# Nanobody substitutions against a STAS-like domain

The target is a STAS-like domain-containing protein from Pseudomonadota, possibly one domain of a longer chain. Its binding site is mostly loops, with a few helical residues. Every structure and outcome here is a model's prediction, unverified by measurement.

Target sequence: MNVGSISVTKQFSEYPAGRYRQDGKFSGEVFRDDLLAPSLKRHDVVEIDLDGAMGYGSSFLEEAFGGLVRKHHMDPKSLRKQLRFKSNDEPSLVDEIWVYIDDARA

Starting nanobody: EVQLVESGGGLVQTGGSLRLSCTASGSILSFLVIGWYRQVPGTQYELVAGISRRGKLKYEDSVKGRFTISRDNAKNTLYLQMNSLKPEDTGMYYCAGIYYDSGAISWGQGTQVTVSS

Computed backbone of the complex, before any changes:
């Protein structure tokens, strides 16, 4: 089992914000395309550490995670097997992320 | 769009204190993070202090123990209490907030803080 890990604060930003690349360097599209999707293609499991950031807005999360389904055509069932989250600061983020992933199929 | 208006800047001697205020034209809880940024002329903006919607605080290392960020949600006002001011704290101080929904950033017009020797 090949396990990747991503720490948002250490590898991306303490202030993730915005939806698209034109919104800024730390937007959901940038995170998805530059870090998240490549890691999912290289590893069987990817653990994502969400702790430490000042917070996550809905546009960031929806583009980063819902965009895996919309733009990268990944399957929500497969993502449930592949993604693991650490979110001790705000455990409800994980439920919110799965709503975005599931809703992107619809 | 929520507009942000700063006040409270001015000229103060080293060791002095100032209190900055930032009044929002709408709910301050529309922001995921709202905070104070400063710019010394010819330099990049740097975060001074921020407060998240849920109350998480962040301070730049050089201001820890001297500055206190707080907010009054009922008055839609953000504060920065600045104590033990040093000449290197001189700069234009901006209130800025990142919207929870869109991730867009709203900026105030800035207020000048000048700390004399």
């Amino acid at each position: 089992m090949n396990v990747g890990s991503i720490s948002v604060t250490k590898q991306f930003s303490e202030y993730p914000a915005g939806r698209y690349r034109q919104d800024g360097k730390f937007s959901g599209e940038v995170f998805r395309d530059d870090l998240l999707a490549p890691s999912l293609k290289r590893h069987d499991v990817v653990e994502i550490d969400l702790d430490g950031a000042m917070g996550y807005g809905s546009s960031f999360l929806e583009e980063a995670f819902g965009g895996l389904v919309r733009k990268h055509h990944m399957d929500p069932k497969s993502l449930r097997k592949q993604l693991r989250f650490k979110s001790n600061d705000e455990p409800s983020l994980v439920d919110e992320i799965w709503v975005y992933i599931d809703d992107a199929r619809a | 769009e929520v507009q942000l208006v700063e006040s409270g800047g001015g000229l103060v001697q080293t060791g002095g204190s100032l209190r900055l205020s930032c009044t929002a034209s709408g709910s301050i809880l529309s922001f995921l993070v709202i905070g104070w940024y400063r710019q010394v002329p010819g330099t990049q903006y740097e975060l001074v202090a921020g407060i998240s919607r849920r109350g998480k605080l962040k301070y730049e290392d050089s201001v820890k123990g001297r500055f206190t960020i707080s907010r009054d949600n009922a008055k839609n006002t953000l504060y920065l209490q600045m104590n033990s001011l040093k000449p290197e704290d001189t700069g234009m101080y901006y209130c800025a907030g990142i919207y929870y929904d869109s991730g867009a950033i709203s900026w105030g017009q800035g207020t000048q803080v000048t700390v004399s020797s």

Numbering is sequential along each chain, with no antibody scheme. The target's site comprises loop residues from Glu14 to Arg19 and Gly52 to Gly57, the loop pair Asp89 and Glu90, and helical Ser58, Ser59, Glu96 and Tyr100. Substitutions are always in the binder, and each variant is built on the baseline, the best design so far.

## V33M + K56Y

Val33 in CDR1 and Lys56 in CDR2 both rest against target Met54. The lysine also pairs with target Asp89 and hydrogen-bonds to the backbone of Gly52 and Ala53. All told, the variant is predicted to bind much more weakly. It has no reliable pose, so either substitution could be responsible.

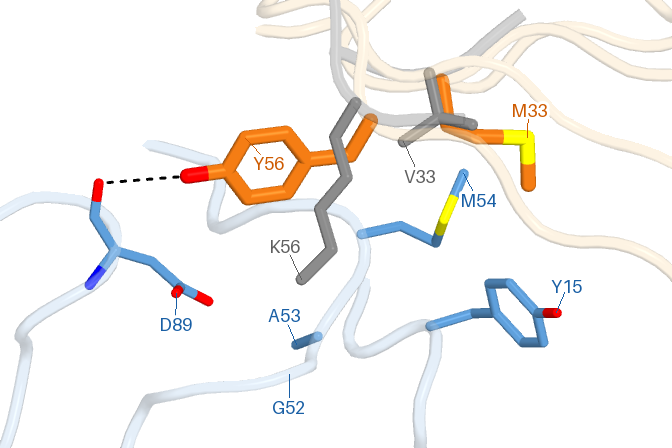
K56Y and V33M near target Tyr15, Met54 and Asp89, with old side chains gray, new ones orange and target residues blue. Each close-up shows one of several predicted models, with close polar atoms joined by dashes; a bond that most other predictions lack is treated as absent in the text.

## R54I + K58R

In CDR2, Arg54 forms a salt bridge with target Glu90, while Lys58 forms one with target Glu14 and touches Met54. Following these substitutions, predicted binding is enhanced, and the variant becomes the baseline.

Ile54 still lies against Glu90, without the charge pair. Arg58 keeps the lysine's contacts and adds packing and a hydrogen bond with target Tyr15. Its broad guanidinium group plausibly serves both partners at once, though the gain belongs to the two substitutions together.

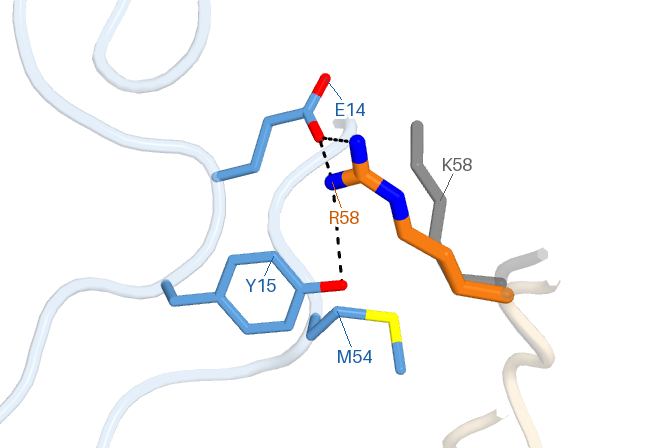
K58R beside target Glu14, Tyr15 and Met54.

## R58K + D101L

Arg58 engages target Glu14, Tyr15 and Met54, and Asp101 in CDR3 makes backbone hydrogen bonds with target Ser58 and Ser59. This variant is expected to bind less tightly than the baseline and is dropped.

Lys58 gives up Tyr15, while Leu101 bonds to both serines but loses the backbone-to-backbone link with Ser59. Either loss could contribute.

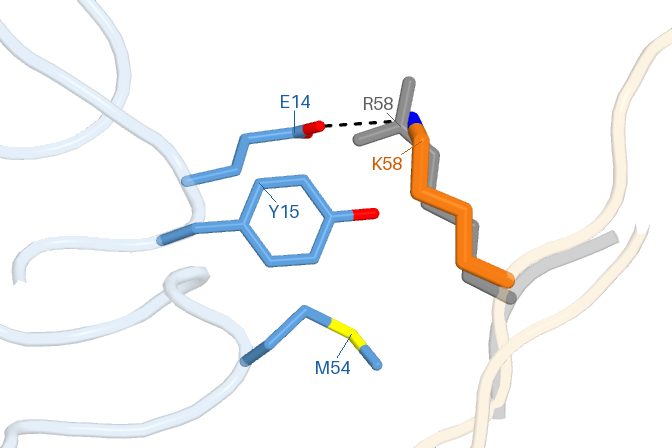
R58K beside target Glu14, Tyr15 and Met54.

## L32V + S102T

Leu32 in CDR1 covers target Gly55 and Tyr56, and Ser102 in CDR3 has a backbone hydrogen bond with target Ser59. The resulting binder is computed to bind more strongly and takes over as the baseline.

Both positions keep their partners, and Arg58 gains a hydrogen bond to the backbone of target Gly52. The two β-branched side chains may seat the loops better, but their contributions cannot be separated.

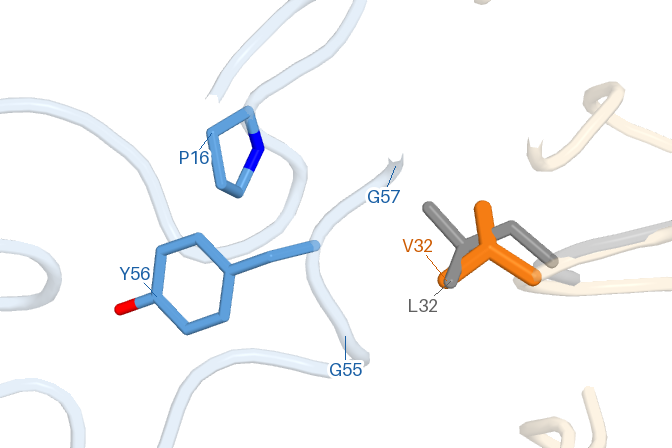
L32V beside target Gly55, Tyr56 and Gly57.

## G50R + Y100G

Gly50 in CDR2 grazes target Met54. The binder's Tyr100, in CDR3, lies against target Gly57 and Ser58 and hydrogen-bonds to the Ser58 backbone and to Glu96. Carrying these substitutions, the nanobody is predicted to be a far weaker binder.

No dependable pose emerges. Arginine may not fit where glycine sat, and removing the tyrosine side chain probably costs both packing and a polar anchor.

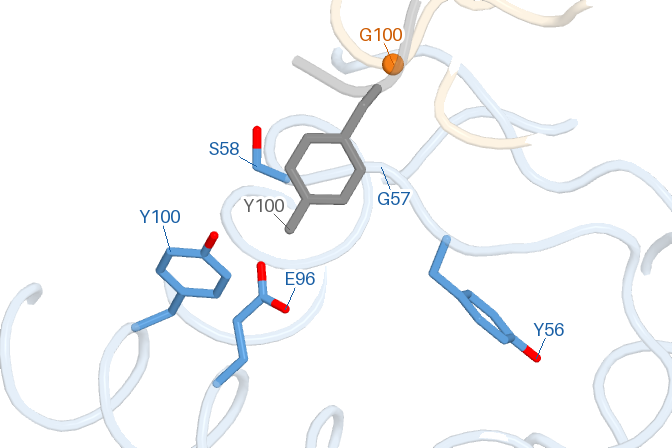
Y100G near target Gly57, Ser58 and Glu96.

## V33M + K56M

Val33 touches target Met54, while Lys56 contacts Met54, the Ala53 backbone and, through a salt bridge, Asp89. Overall, the modelled binding is stronger, and both substitutions carry forward.

Met33 reaches target Tyr15 as well as Met54, and Met56 settles against target Gly52 and Asp89. Flexible nonpolar chains appear to suit this surface enough to offset the lost salt bridge. Since Met33 is accommodated here, tyrosine at 56 is the likelier cause of the first variant's loss, although the baselines differ.

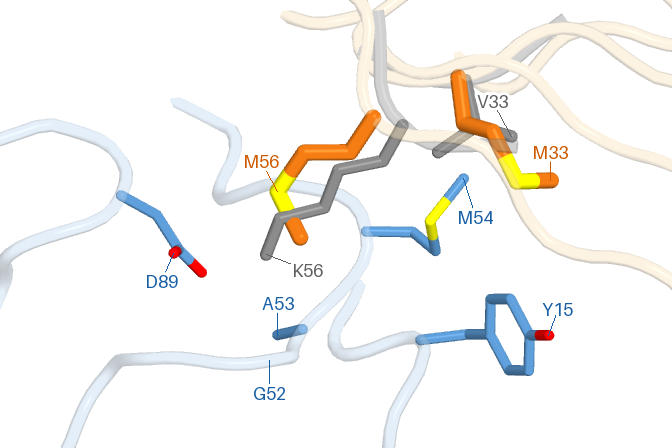
K56M and V33M near target Tyr15, Gly52, Met54 and Asp89.

## M56I + T102D

Met56 lies against target Gly52 and Asp89, and Thr102 has a backbone hydrogen bond with target Ser59. With these substitutions, predicted binding falls sharply.

Ile56 trades Gly52 for Met54, and Asp102 loses the hydrogen bond, only brushing target Gly18 and Ser59. Branching at 56 or the new charge at 102 may disturb the fit.

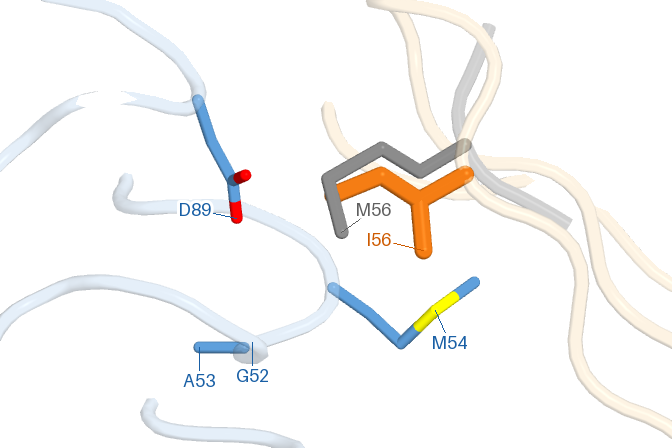
M56I among target Gly52, Met54 and Asp89.

## S52H + R58M

Ser52 in CDR2 sits against target Met54. Arg58 touches the same residue and makes polar contacts with target Glu14, Tyr15 and Gly52. The variant is expected to bind far less tightly than the baseline.

Its position on the target is uncertain. Methionine cannot reproduce arginine's polar network, and histidine may crowd Met54.

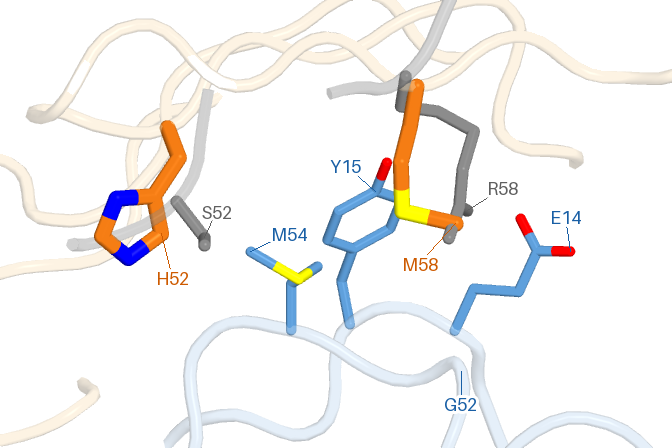
R58M and S52H near target Glu14, Tyr15, Gly52 and Met54.

## R58G + D101N

Arg58 links target Glu14, Tyr15, Gly52 and Met54, while Asp101 has a backbone hydrogen bond with target Ser59. This binder is computed to bind much more weakly.

Gly58 retains only a faint contact with Met54, and Asn101 merely skims Ser58 and Ser59. Losing arginine's network is a likely cause, but the CDR3 contact loosens too.

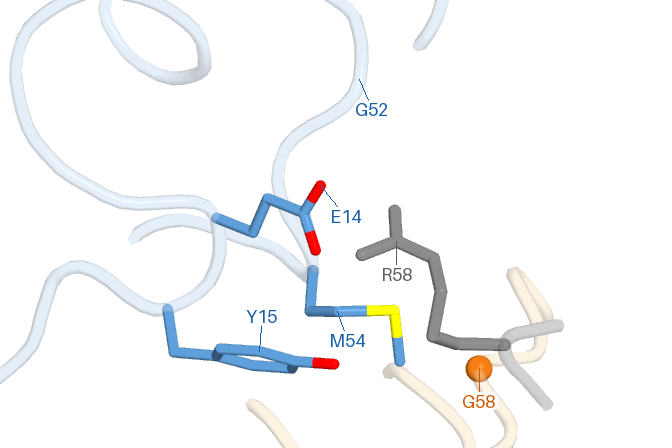
R58G near target Glu14, Tyr15, Gly52 and Met54.

## V32I + I54Q

Val32 contacts target Gly55 and Tyr56, and Ile54 rests on target Asp89 and Glu90. With this pair, the nanobody is predicted to be a much weaker binder.

Ile32 adds target Gly57, Gln54 loses Asp89, and binder Met56 shifts from target Gly52 to Met54. These modest rearrangements do not clearly explain so large a drop.

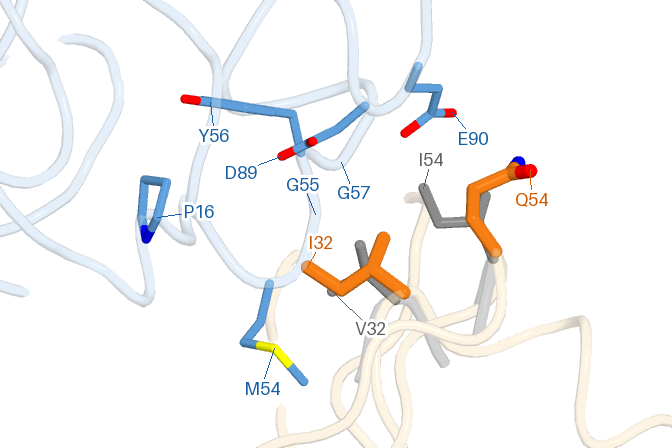
V32I and I54Q near target Gly55, Tyr56, Gly57, Asp89 and Glu90.

## S52F + R58L

Ser52 and Arg58 both touch target Met54, with the arginine also bonding to Glu14, Tyr15 and Gly52. Taken together, the substitutions weaken predicted binding greatly.

The model cannot place this variant with confidence. As with S52H + R58M, a ring at 52 accompanies a nonpolar residue at 58, so crowding and lost polar bonds remain inseparable.

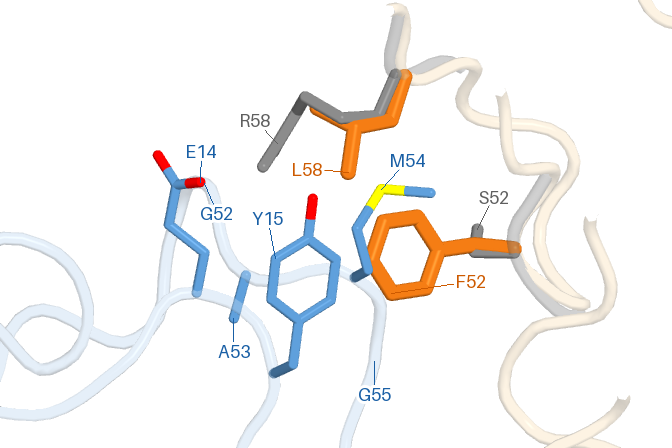
R58L and S52F, laid onto the baseline's pose, near target Glu14, Tyr15, Gly52 and Met54.

## S52Q + Y100F

Ser52 contacts target Met54, and the binder's Tyr100 engages target Gly57, Ser58 and Glu96. After these substitutions, modelled binding is greatly reduced.

No trustworthy pose results. Phenylalanine lacks the hydroxyl that presumably bonds to Glu96, while glutamine is another enlargement at 52.

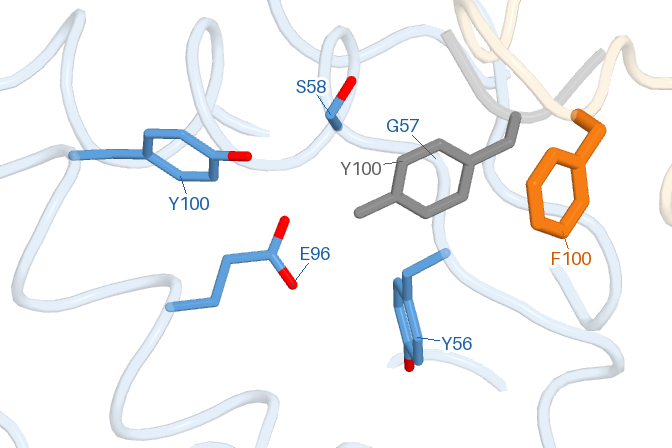
Y100F near target Gly57, Ser58 and Glu96.

## Y100F + G103N

The binder's Tyr100 holds target Gly57, Ser58 and Glu96, and nearby Gly103 lightly touches target Ala17, Gly18 and Ser59. This variant is expected to bind far less tightly.

The pose is again unresolved. A second loss with Phe100 suggests the hydroxyl matters, but asparagine could independently obstruct CDR3.

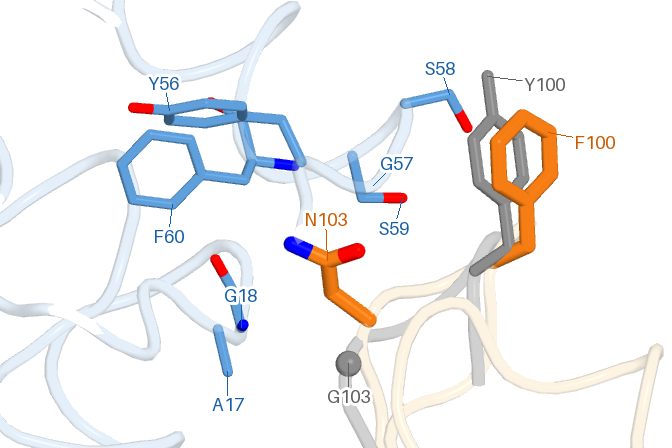
Y100F and G103N near target Ala17, Gly18, Gly57, Ser58 and Ser59.

## I51M + G103T

Ile51 in CDR2 has marginal contact with target Met54, as does Gly103 with target Ala17, Gly18 and Ser59. The binder is computed to bind much more weakly than the baseline.

It finds no convincing pose, and such light contacts explain little. Position 103 may need glycine's small size or backbone freedom, or Met51 may disturb CDR2.

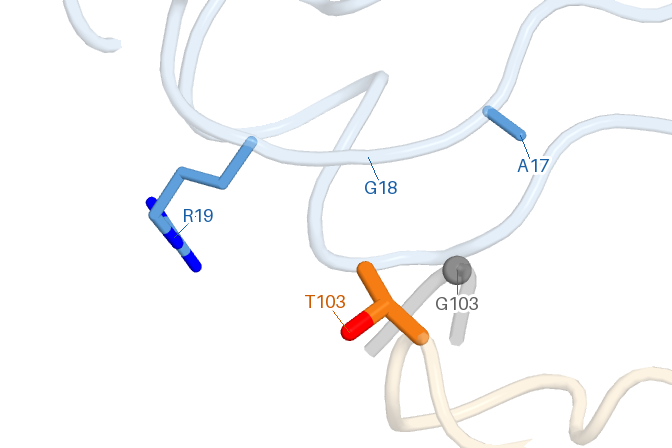
G103T beside target Ala17, Gly18 and Arg19.

## G50F + Y100S

Gly50 just reaches target Met54, while the binder's Tyr100 spans target Gly57, Ser58 and Glu96. Carrying both substitutions, the nanobody is predicted to be a far weaker binder.

The docking is unreliable. Serine's hydroxyl probably falls short of Glu96, and phenylalanine may be too bulky at 50.

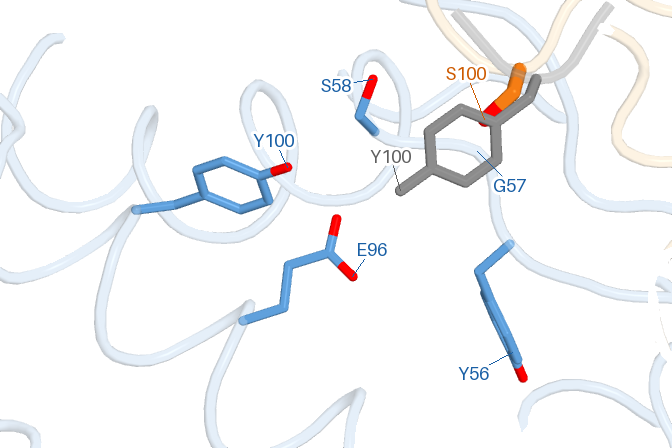
Y100S near target Gly57, Ser58 and Glu96.

## M56L + Y100T

Met56 touches target Gly52 and Asp89, and the binder's Tyr100 contacts target Gly57, Ser58 and Glu96. All told, the variant is expected to bind much more weakly.

It too lacks a credible pose. Threonine has neither tyrosine's ring nor its reach, and branched leucine may fit less well than methionine.

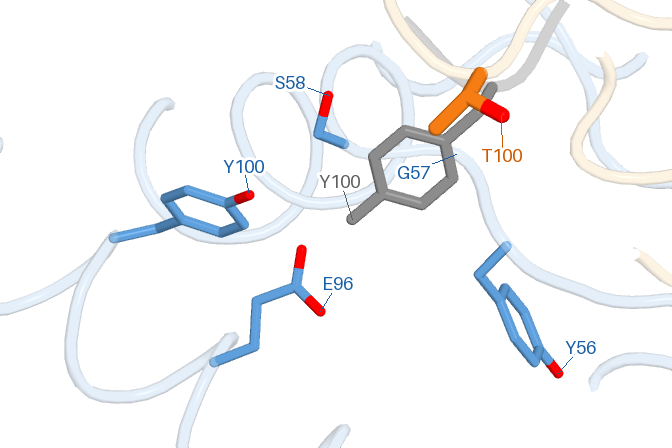
Y100T near target Gly57, Ser58 and Glu96.

## The resulting design

The best design carries L32V + V33M + R54I + K56M + K58R + S102T. It is predicted to bind far better than the starting nanobody, with a confidently modelled interface.

Final sequence: EVQLVESGGGLVQTGGSLRLSCTASGSILSFVMIGWYRQVPGTQYELVAGISRIGMLRYEDSVKGRFTISRDNAKNTLYLQMNSLKPEDTGMYYCAGIYYDTGAISWGQGTQVTVSS

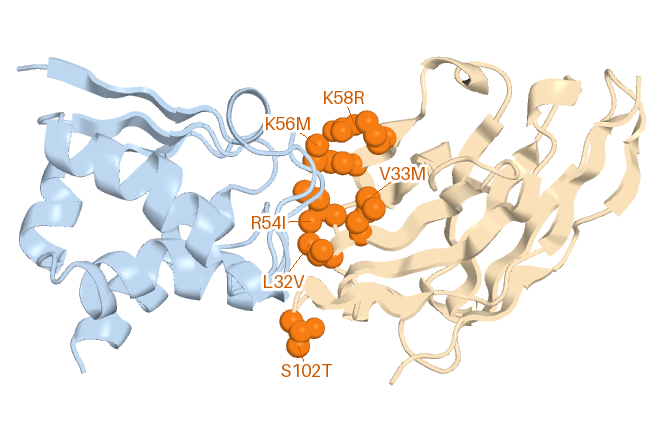
The whole final complex, with the target pale blue, the binder pale orange and side chains that differ from the start as orange spheres.

## What the predictions favor

Substitutions were tested in pairs, so each preference is an inference. The predictions favor two polar anchors on the binder: Arg58 for target Glu14, Tyr15 and Gly52, and Tyr100 for target Gly57, Ser58 and Glu96. Every variant that replaces either fares worse.

Around these they favor nonpolar packing. Met33 covers target Tyr15 and Met54, framework Leu47 also touches Tyr15, and Val32 meets target Gly55 and Tyr56. Ile54 and unbranched Met56 lie beside target Asp89 and Glu90, where salt bridges appear dispensable. Binder Asp101 and Thr102 maintain backbone hydrogen bonds with target Ser59.

The predictions argue against enlarging the binder's Gly50, Ser52 or Gly103, placing an aromatic or branched side chain at 56, or adding negative charge at 102.